Q: The target is a bacterial Tsi6 domain-containing protein with this sequence: MSQEDIKIAICKRALATFLTKKNVVEPQIQESIVNQLNFLISYFQGLNSDREKLFELTFGHFATREIDPSEEEIISALKSAFYVASQTRNGLKLDLKVLGIDT

The starting binder is a nanobody with this one: EVQLVESGGGLVQPGGSLRLSCAASGFTFRYYYMSWVRQAPGKGLEWIGRIKLSGRTDYNPSLKSLVTISRDNSKNTLYLQMNSLRAEDTATYYCARERLGSFGSPPDDLAALDYWGQGTTVTVSS

Where do they meet?

A: On a mostly helical surface of the target, which mixes polar Q28, N35 and Q36, hydrophobic F39, L57 and F62, and charged residues such as E52, K53, E56 and R65. All three nanobody CDR loops face it. Numbering runs sequentially along each chain, without an antibody scheme. Every structure and change in binding here is predicted, not measured. Each mutant is compared with its parent, the best design up to that point.

Q: What does F to Y at position 103 of the binder do?

A: It comes out behind in the prediction. In the parent, this CDR3 phenylalanine nestles among target N35, Q36, F39, K53, E56 and L57. Tyrosine adds a hydroxyl at the ring's tip, which may be hard to accommodate there, but the mutant has no reliable pose to show it.

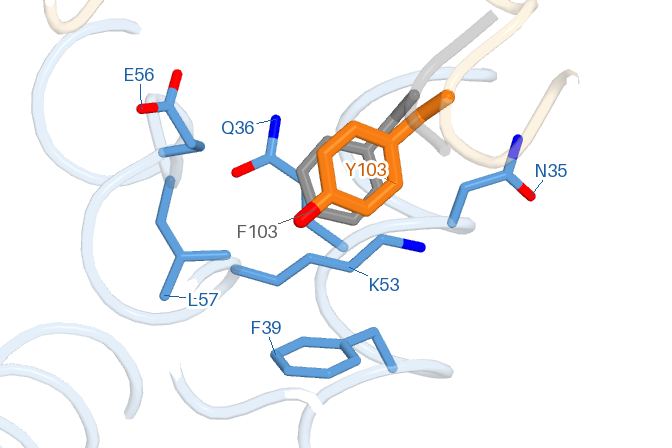
F to Y at binder position 103, with the old side chain gray, the new one orange, and target N35, Q36, F39, K53, E56 and L57 blue. The close-ups each come from a single predicted structure, whose polar contacts are dashed; some don't hold up in repeat predictions, and the text doesn't count them.

Q: What about Y to H at position 31, R to Y at 56 and G to Y at 104?

A: Together they are computed to be strongly unfavorable. In the parent, Y31 rests against target H61 and F62, R56 forms a salt bridge with target E52, and G104 just grazes target K53. The mutant cannot be placed confidently, and the effects of a smaller ring, a lost charge and added bulk cannot be separated.

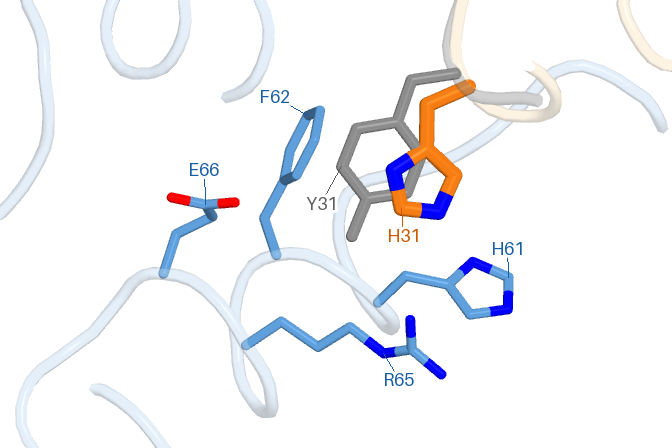
Y to H at binder position 31, beside target H61, F62, R65 and E66.

Q: And R to G at position 30, Y to I at 31 and L to Y at 53?

A: That mutant underperforms badly in silico. The parent's R30 lies near the like-charged target R65, its Y31 meets target H61 and F62, and its L53 touches target E56 and makes a backbone hydrogen bond to it. The new contacts are uncertain, so no single substitution takes the blame.

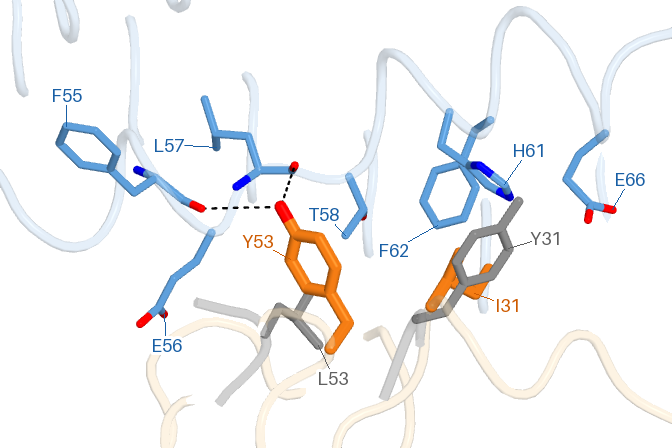
L to Y at binder position 53 and Y to I at 31, near target E56, T58, H61 and F62.

Q: How does G to N at position 101 fare?

A: The calculation disfavors it. This CDR3 glycine makes a backbone hydrogen bond to target N35. Asparagine could offer hydrogen bonds of its own, but may not fit where the loop approaches so closely. No dependable pose emerges to settle that.

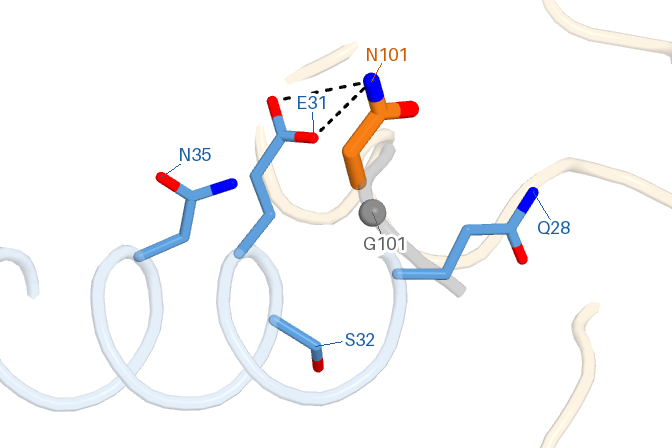
G to N at binder position 101, with target Q28, E31, S32 and N35.

Q: What of Y to D at position 31, K to R at 52 and G to L at 104?

A: The combination is predicted to be harmful. It removes the ring lying against target H61 and F62, reshapes the positive side chain paired with target E52, and adds bulk near target K53. Where the new side chains settle is unclear, as is each one's share of the loss.

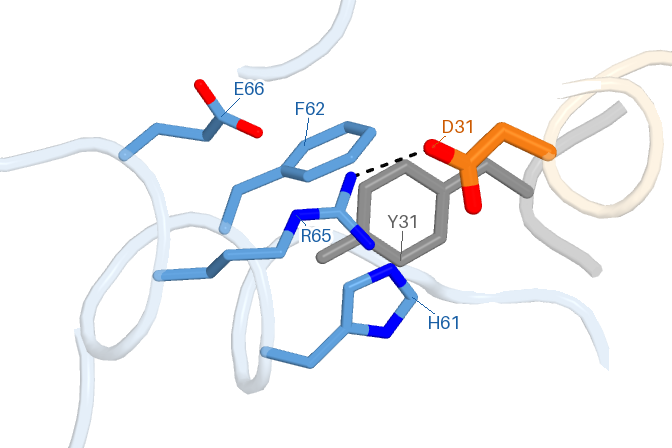
Y to D at binder position 31, near target H61, F62, R65 and E66.

Q: What happens with Y to K at position 31 alone?

A: It comes out far behind in the prediction. A flexible, positive chain replaces the CDR1 ring that leans on target H61 and F62. Lost aromatic packing and repulsion from nearby target R65 are both plausible causes, though the mutant's pose is too uncertain to confirm either.

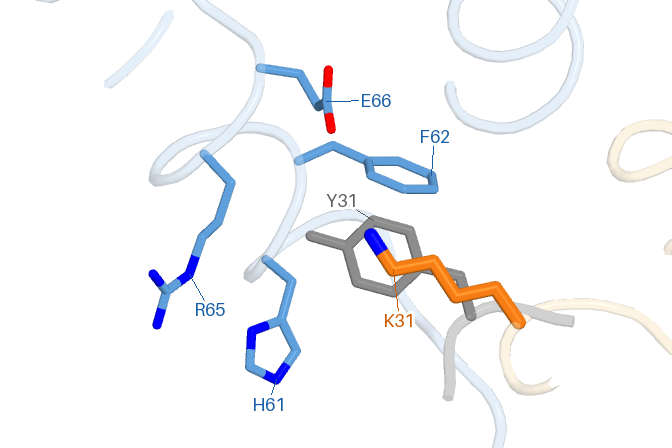
Y to K at binder position 31, with target H61, F62, R65 and E66.

Q: And G to R at position 101?

A: This is strongly disfavored by the calculation. Arginine could in principle pair with target E31, but no trustworthy pose supports that. Its long side chain may instead dislodge the backbone that hydrogen bonds to target N35.

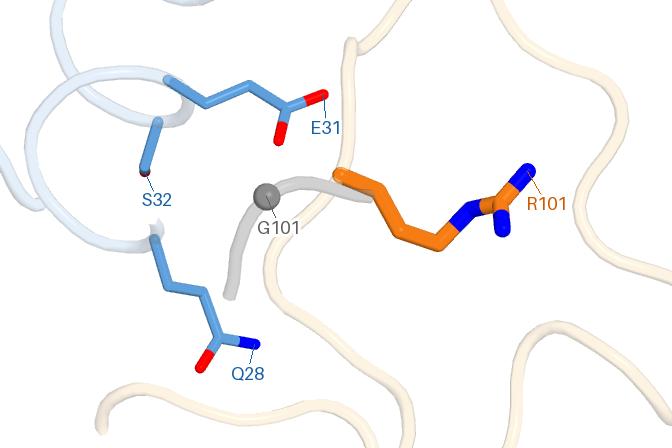
G to R at binder position 101, beside target Q28, E31 and S32.

Q: What does G to T at position 101 give?

A: It underperforms in silico. Threonine keeps the backbone hydrogen bond to target N35 and adds contact with target E31. However, binder R99 loses its salt bridge to that same E31, and binder F103 loses contact with N35. The added side chain seems to gain its place at its neighbors' expense.

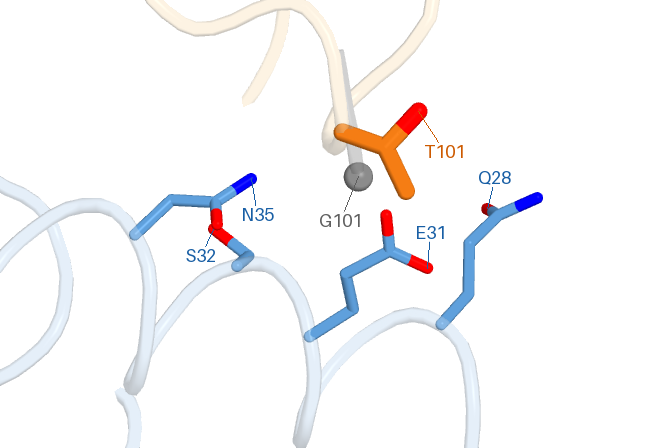
G to T at binder position 101, among target Q28, E31, S32 and N35.

Q: And G to A at position 101?

A: It too is computed to be unfavorable. The pose is unreliable, so the fate of the hydrogen bond to target N35 is unknown. Since even a methyl group costs something, the loop probably depends on glycine's small size or its unusual freedom of backbone angles.

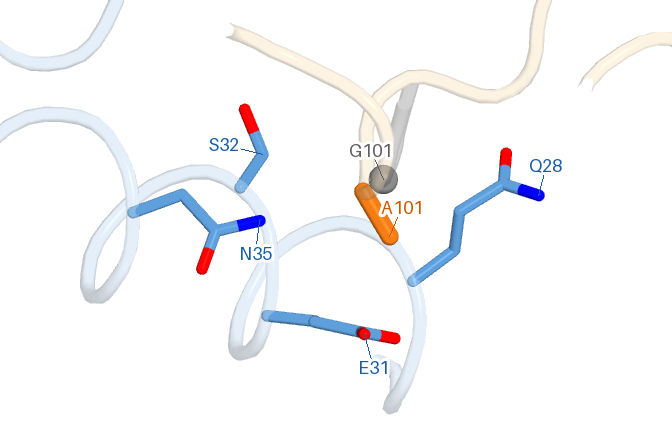
G to A at binder position 101, near target Q28, E31, S32 and N35.

Q: How about Y to R at position 33?

A: It is predicted to be harmless but no help, so the starting design remains the parent. Tyrosine's packing against target E56 gives way to a salt bridge, and binder K52 also comes to rest against E56. The exchange appears even, perhaps because pairing charges means stripping some water from both.

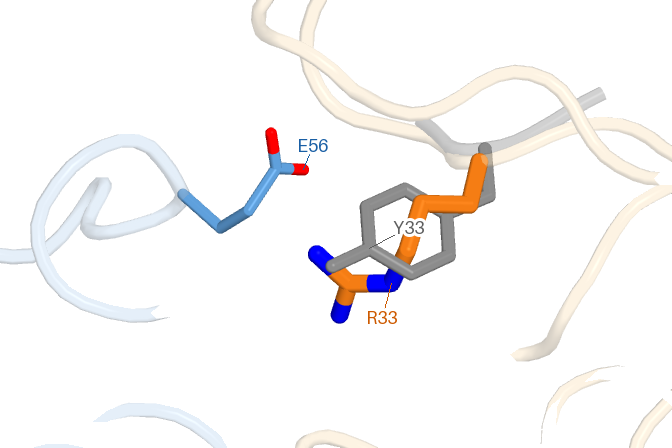
Y to R at binder position 33, beside target E56.

Q: What about Y to S at position 33, F to W at 103 and D to N at 108?

A: This mutant comes out ahead in the prediction and becomes the parent, with all three substitutions. W103 keeps phenylalanine's contacts and adds a hydrogen bond to the backbone of target E56, as its ring NH allows. S33 gives up tyrosine's contact with E56, while binder K52 gains one. Position 108 makes no lasting contact before or after. Tryptophan is a plausible contributor, but its effect is not isolated.

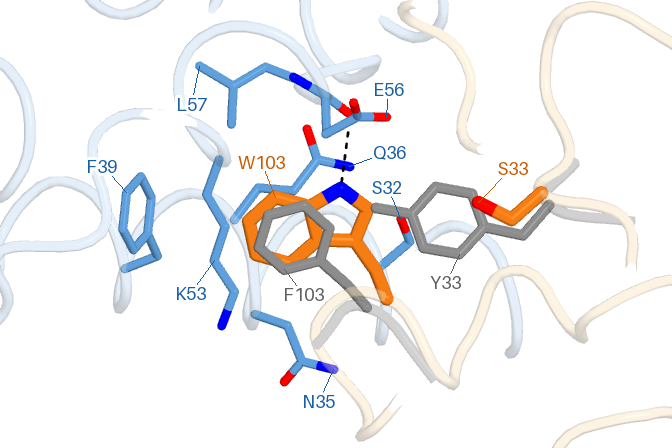
F to W at binder position 103 and Y to S at 33, with target N35, Q36, F39, K53, E56 and L57.

Q: What does E to Q at position 98 do?

A: It comes out about level in the prediction and is not kept. Neither side chain at this CDR3 position steadily touches the target, which may be why removing the charge matters little.

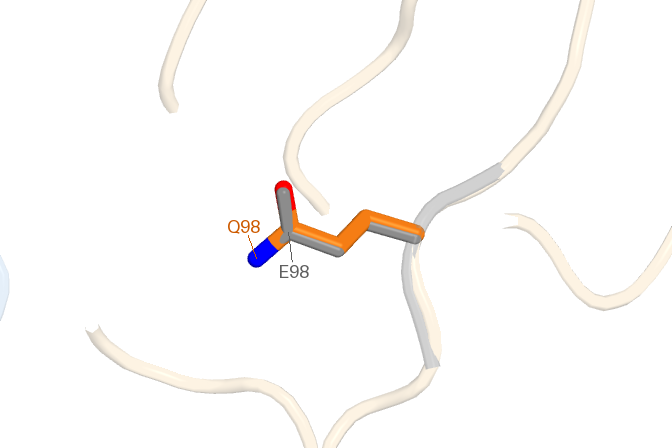
E to Q at binder position 98, with no target residue close enough to draw.

Q: And R to Y at position 30?

A: The calculation favors it, and it is carried forward. Arginine holds a positive charge near target R65, whereas tyrosine hydrogen bonds to that residue. Next door, binder Y31 gains packing and a hydrogen bond with target E66. Relieving the repulsion probably lets CDR1 settle better against this helix.

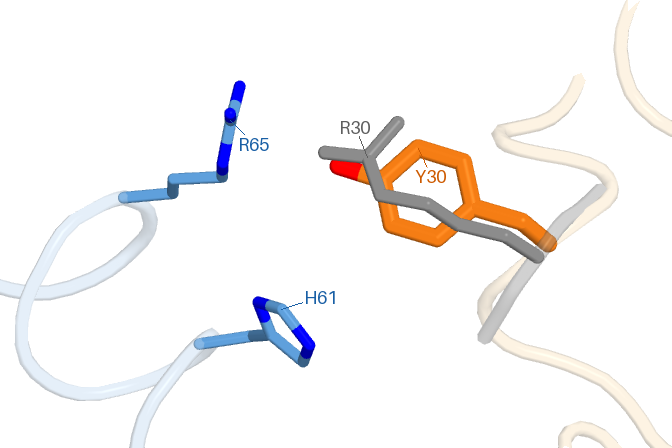
R to Y at binder position 30, beside target H61 and R65.

Q: How do Y to K at position 31, K to Y at 52 and W to Y at 103 fare together?

A: They are predicted to be very harmful. In the parent, Y31 engages target F62 and E66, K52 pairs with target E52, and W103 spans the patch around target F39. The mutant has no credible pose. The lysine and the tyrosine at 103 each hurt the starting design alone, so both may contribute here.

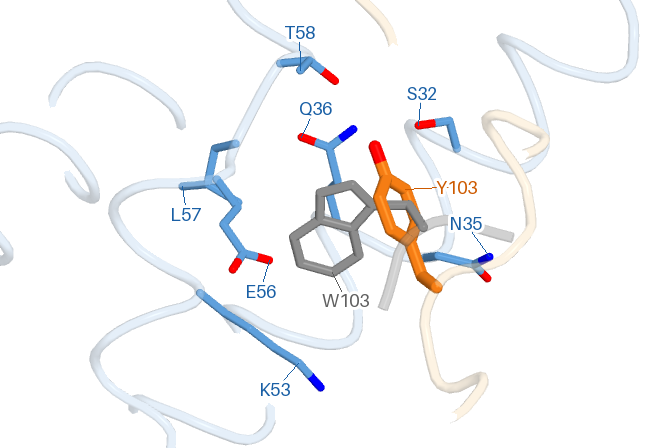
W to Y at binder position 103, laid onto the parent's pose near target N35, Q36, K53, E56 and L57.

Q: What about A to G at position 111?

A: It is computed to be roughly neutral, and the parent stays. Neither residue keeps steady contact with the target, and CDR3 apparently tolerates losing the methyl group.

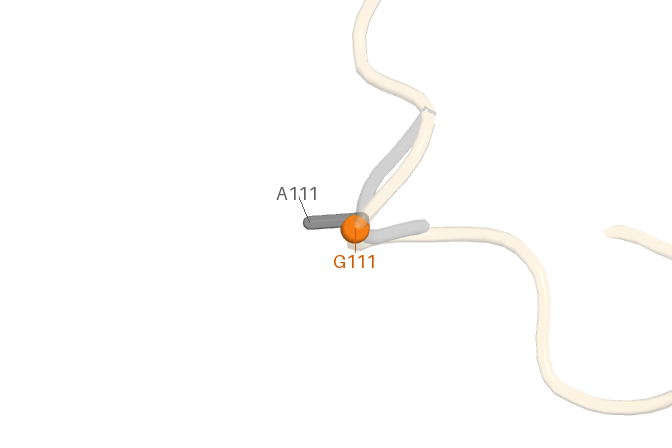
A to G at binder position 111, with no target residue near enough to show.

Q: And Y to K at position 30, L to F at 100 and W to F at 103?

A: This mutant falls far behind in the prediction. It returns a positive charge to the position near target R65, enlarges the leucine lying against target Q28 and F62, and removes the ring NH that bonds to target E56. Any of these could matter, and the new arrangement is unresolved.

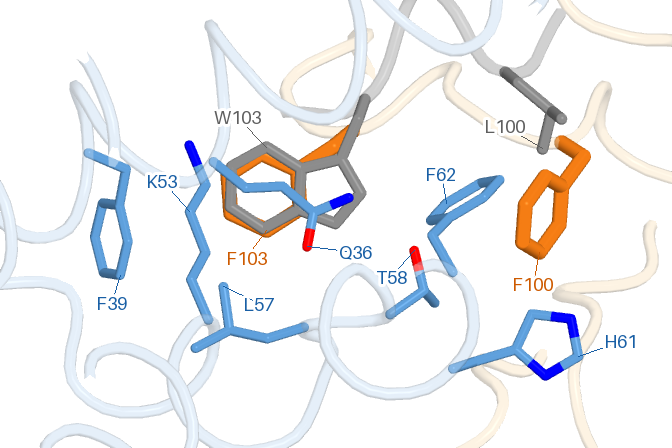
W to F at binder position 103 and L to F at 100, near target Q36, F39, L57 and F62.

Q: What does W to Q at position 103 do alone?

A: It underperforms by a wide margin in silico. Glutamine can donate a hydrogen bond, but lacks the broad ring that reaches target F39, L57 and their neighbors. Although its placement is uncertain, the result suggests that a donor alone cannot replace that packing.

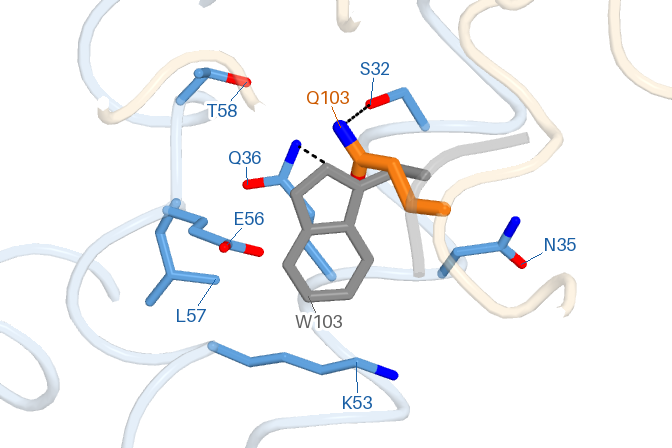
W to Q at binder position 103, with target N35, Q36, K53, E56 and L57.

Q: What of K to S at position 52, L to D at 100 and W to S at 103?

A: The calculation heavily disfavors them. Short polar side chains replace the lysine paired with target E52, the leucine against target Q28 and F62, and the tryptophan beside target F39. No convincing pose results. Lost contact surface is a likely cause, though it cannot be divided among the three.

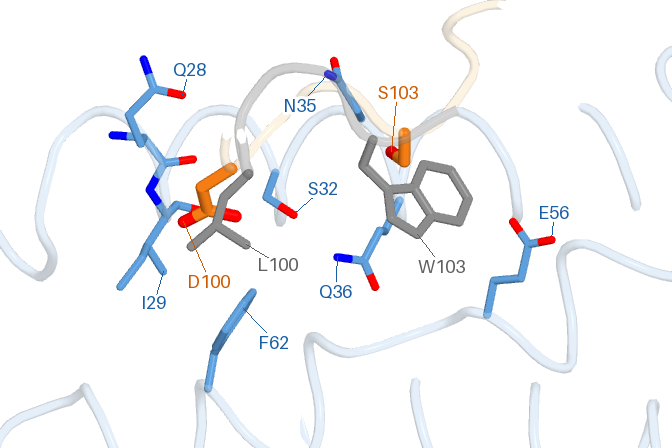
W to S at binder position 103 and L to D at 100, laid onto the parent's pose near target Q28, N35, Q36, E56 and F62.

Q: And L to V at position 53?

A: It outperforms the parent by a wide margin in silico and is kept. The parent's leucine now touches only target T58. Valine contacts both T58 and E56 and restores the backbone hydrogen bond to E56. Binder S54 also gains a backbone hydrogen bond to target E56, and binder S54 and R56 settle against target F55, although K52 loses its salt bridge with target E52. The shorter side chain seems to let CDR2 sit closer.

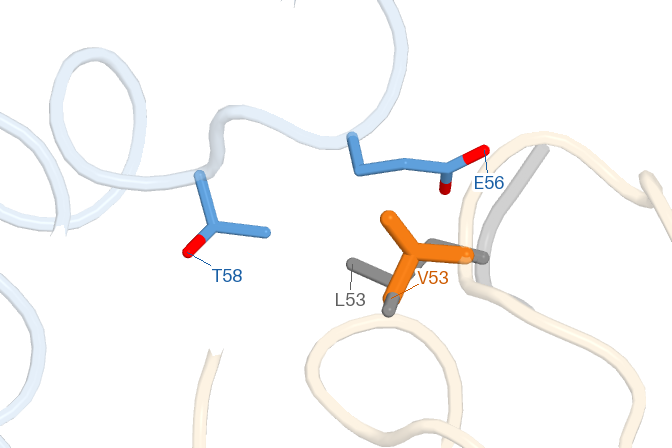
L to V at binder position 53, beside target E56 and T58.

Q: Which design is best overall?

A: That valine mutant, which comes out far ahead of the start in the prediction and has a confidently modelled interface. It carries Y30, S33, V53, W103 and N108, and its sequence is: EVQLVESGGGLVQPGGSLRLSCAASGFTFYYYSMSWVRQAPGKGLEWIGRIKVSGRTDYNPSLKSLVTISRDNSKNTLYLQMNSLRAEDTATYYCARERLGSWGSPPNDLAALDYWGQGTTVTVSS

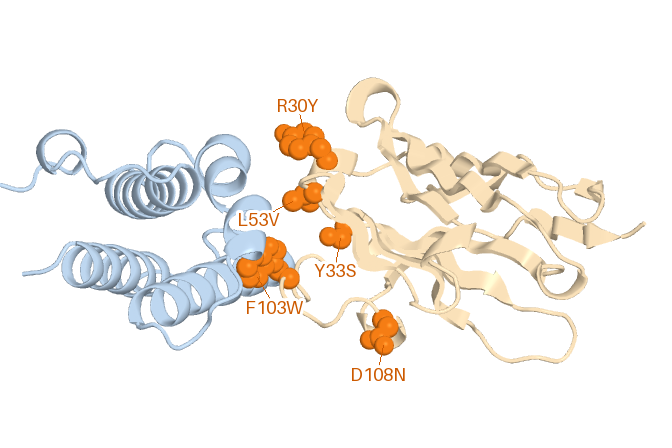
The whole final complex, with the target pale blue, the binder pale orange and side chains that differ from the start as orange spheres.

Q: What does this target want from a binder?

A: In CDR3, the predictions favor a large aromatic ring at position 103, against target N35, Q36, F39, K53, E56 and L57. The best design uses tryptophan, which also bonds to the E56 backbone, while tyrosine and glutamine are disfavored. Glycine is preferred at 101, making backbone hydrogen bonds to target Q28 and N35. Beside it, L100 covers target Q28 and F62, though it is never varied alone.

In CDR1, they favor tyrosine at 31, against target F62 and E66, and tyrosine over arginine at 30, where the ring ends up against target H61. In CDR2, they favor compact valine at 53, with the loop gathered around target F55, E56 and T58.

Close fit and hydrogen bonds appear to count for more than salt bridges, none of which remain in the final model. The predictions argue against a side chain at 101, a positive charge at 30 or 31, and trading the aromatic rings at 31 and 103 for polar chains.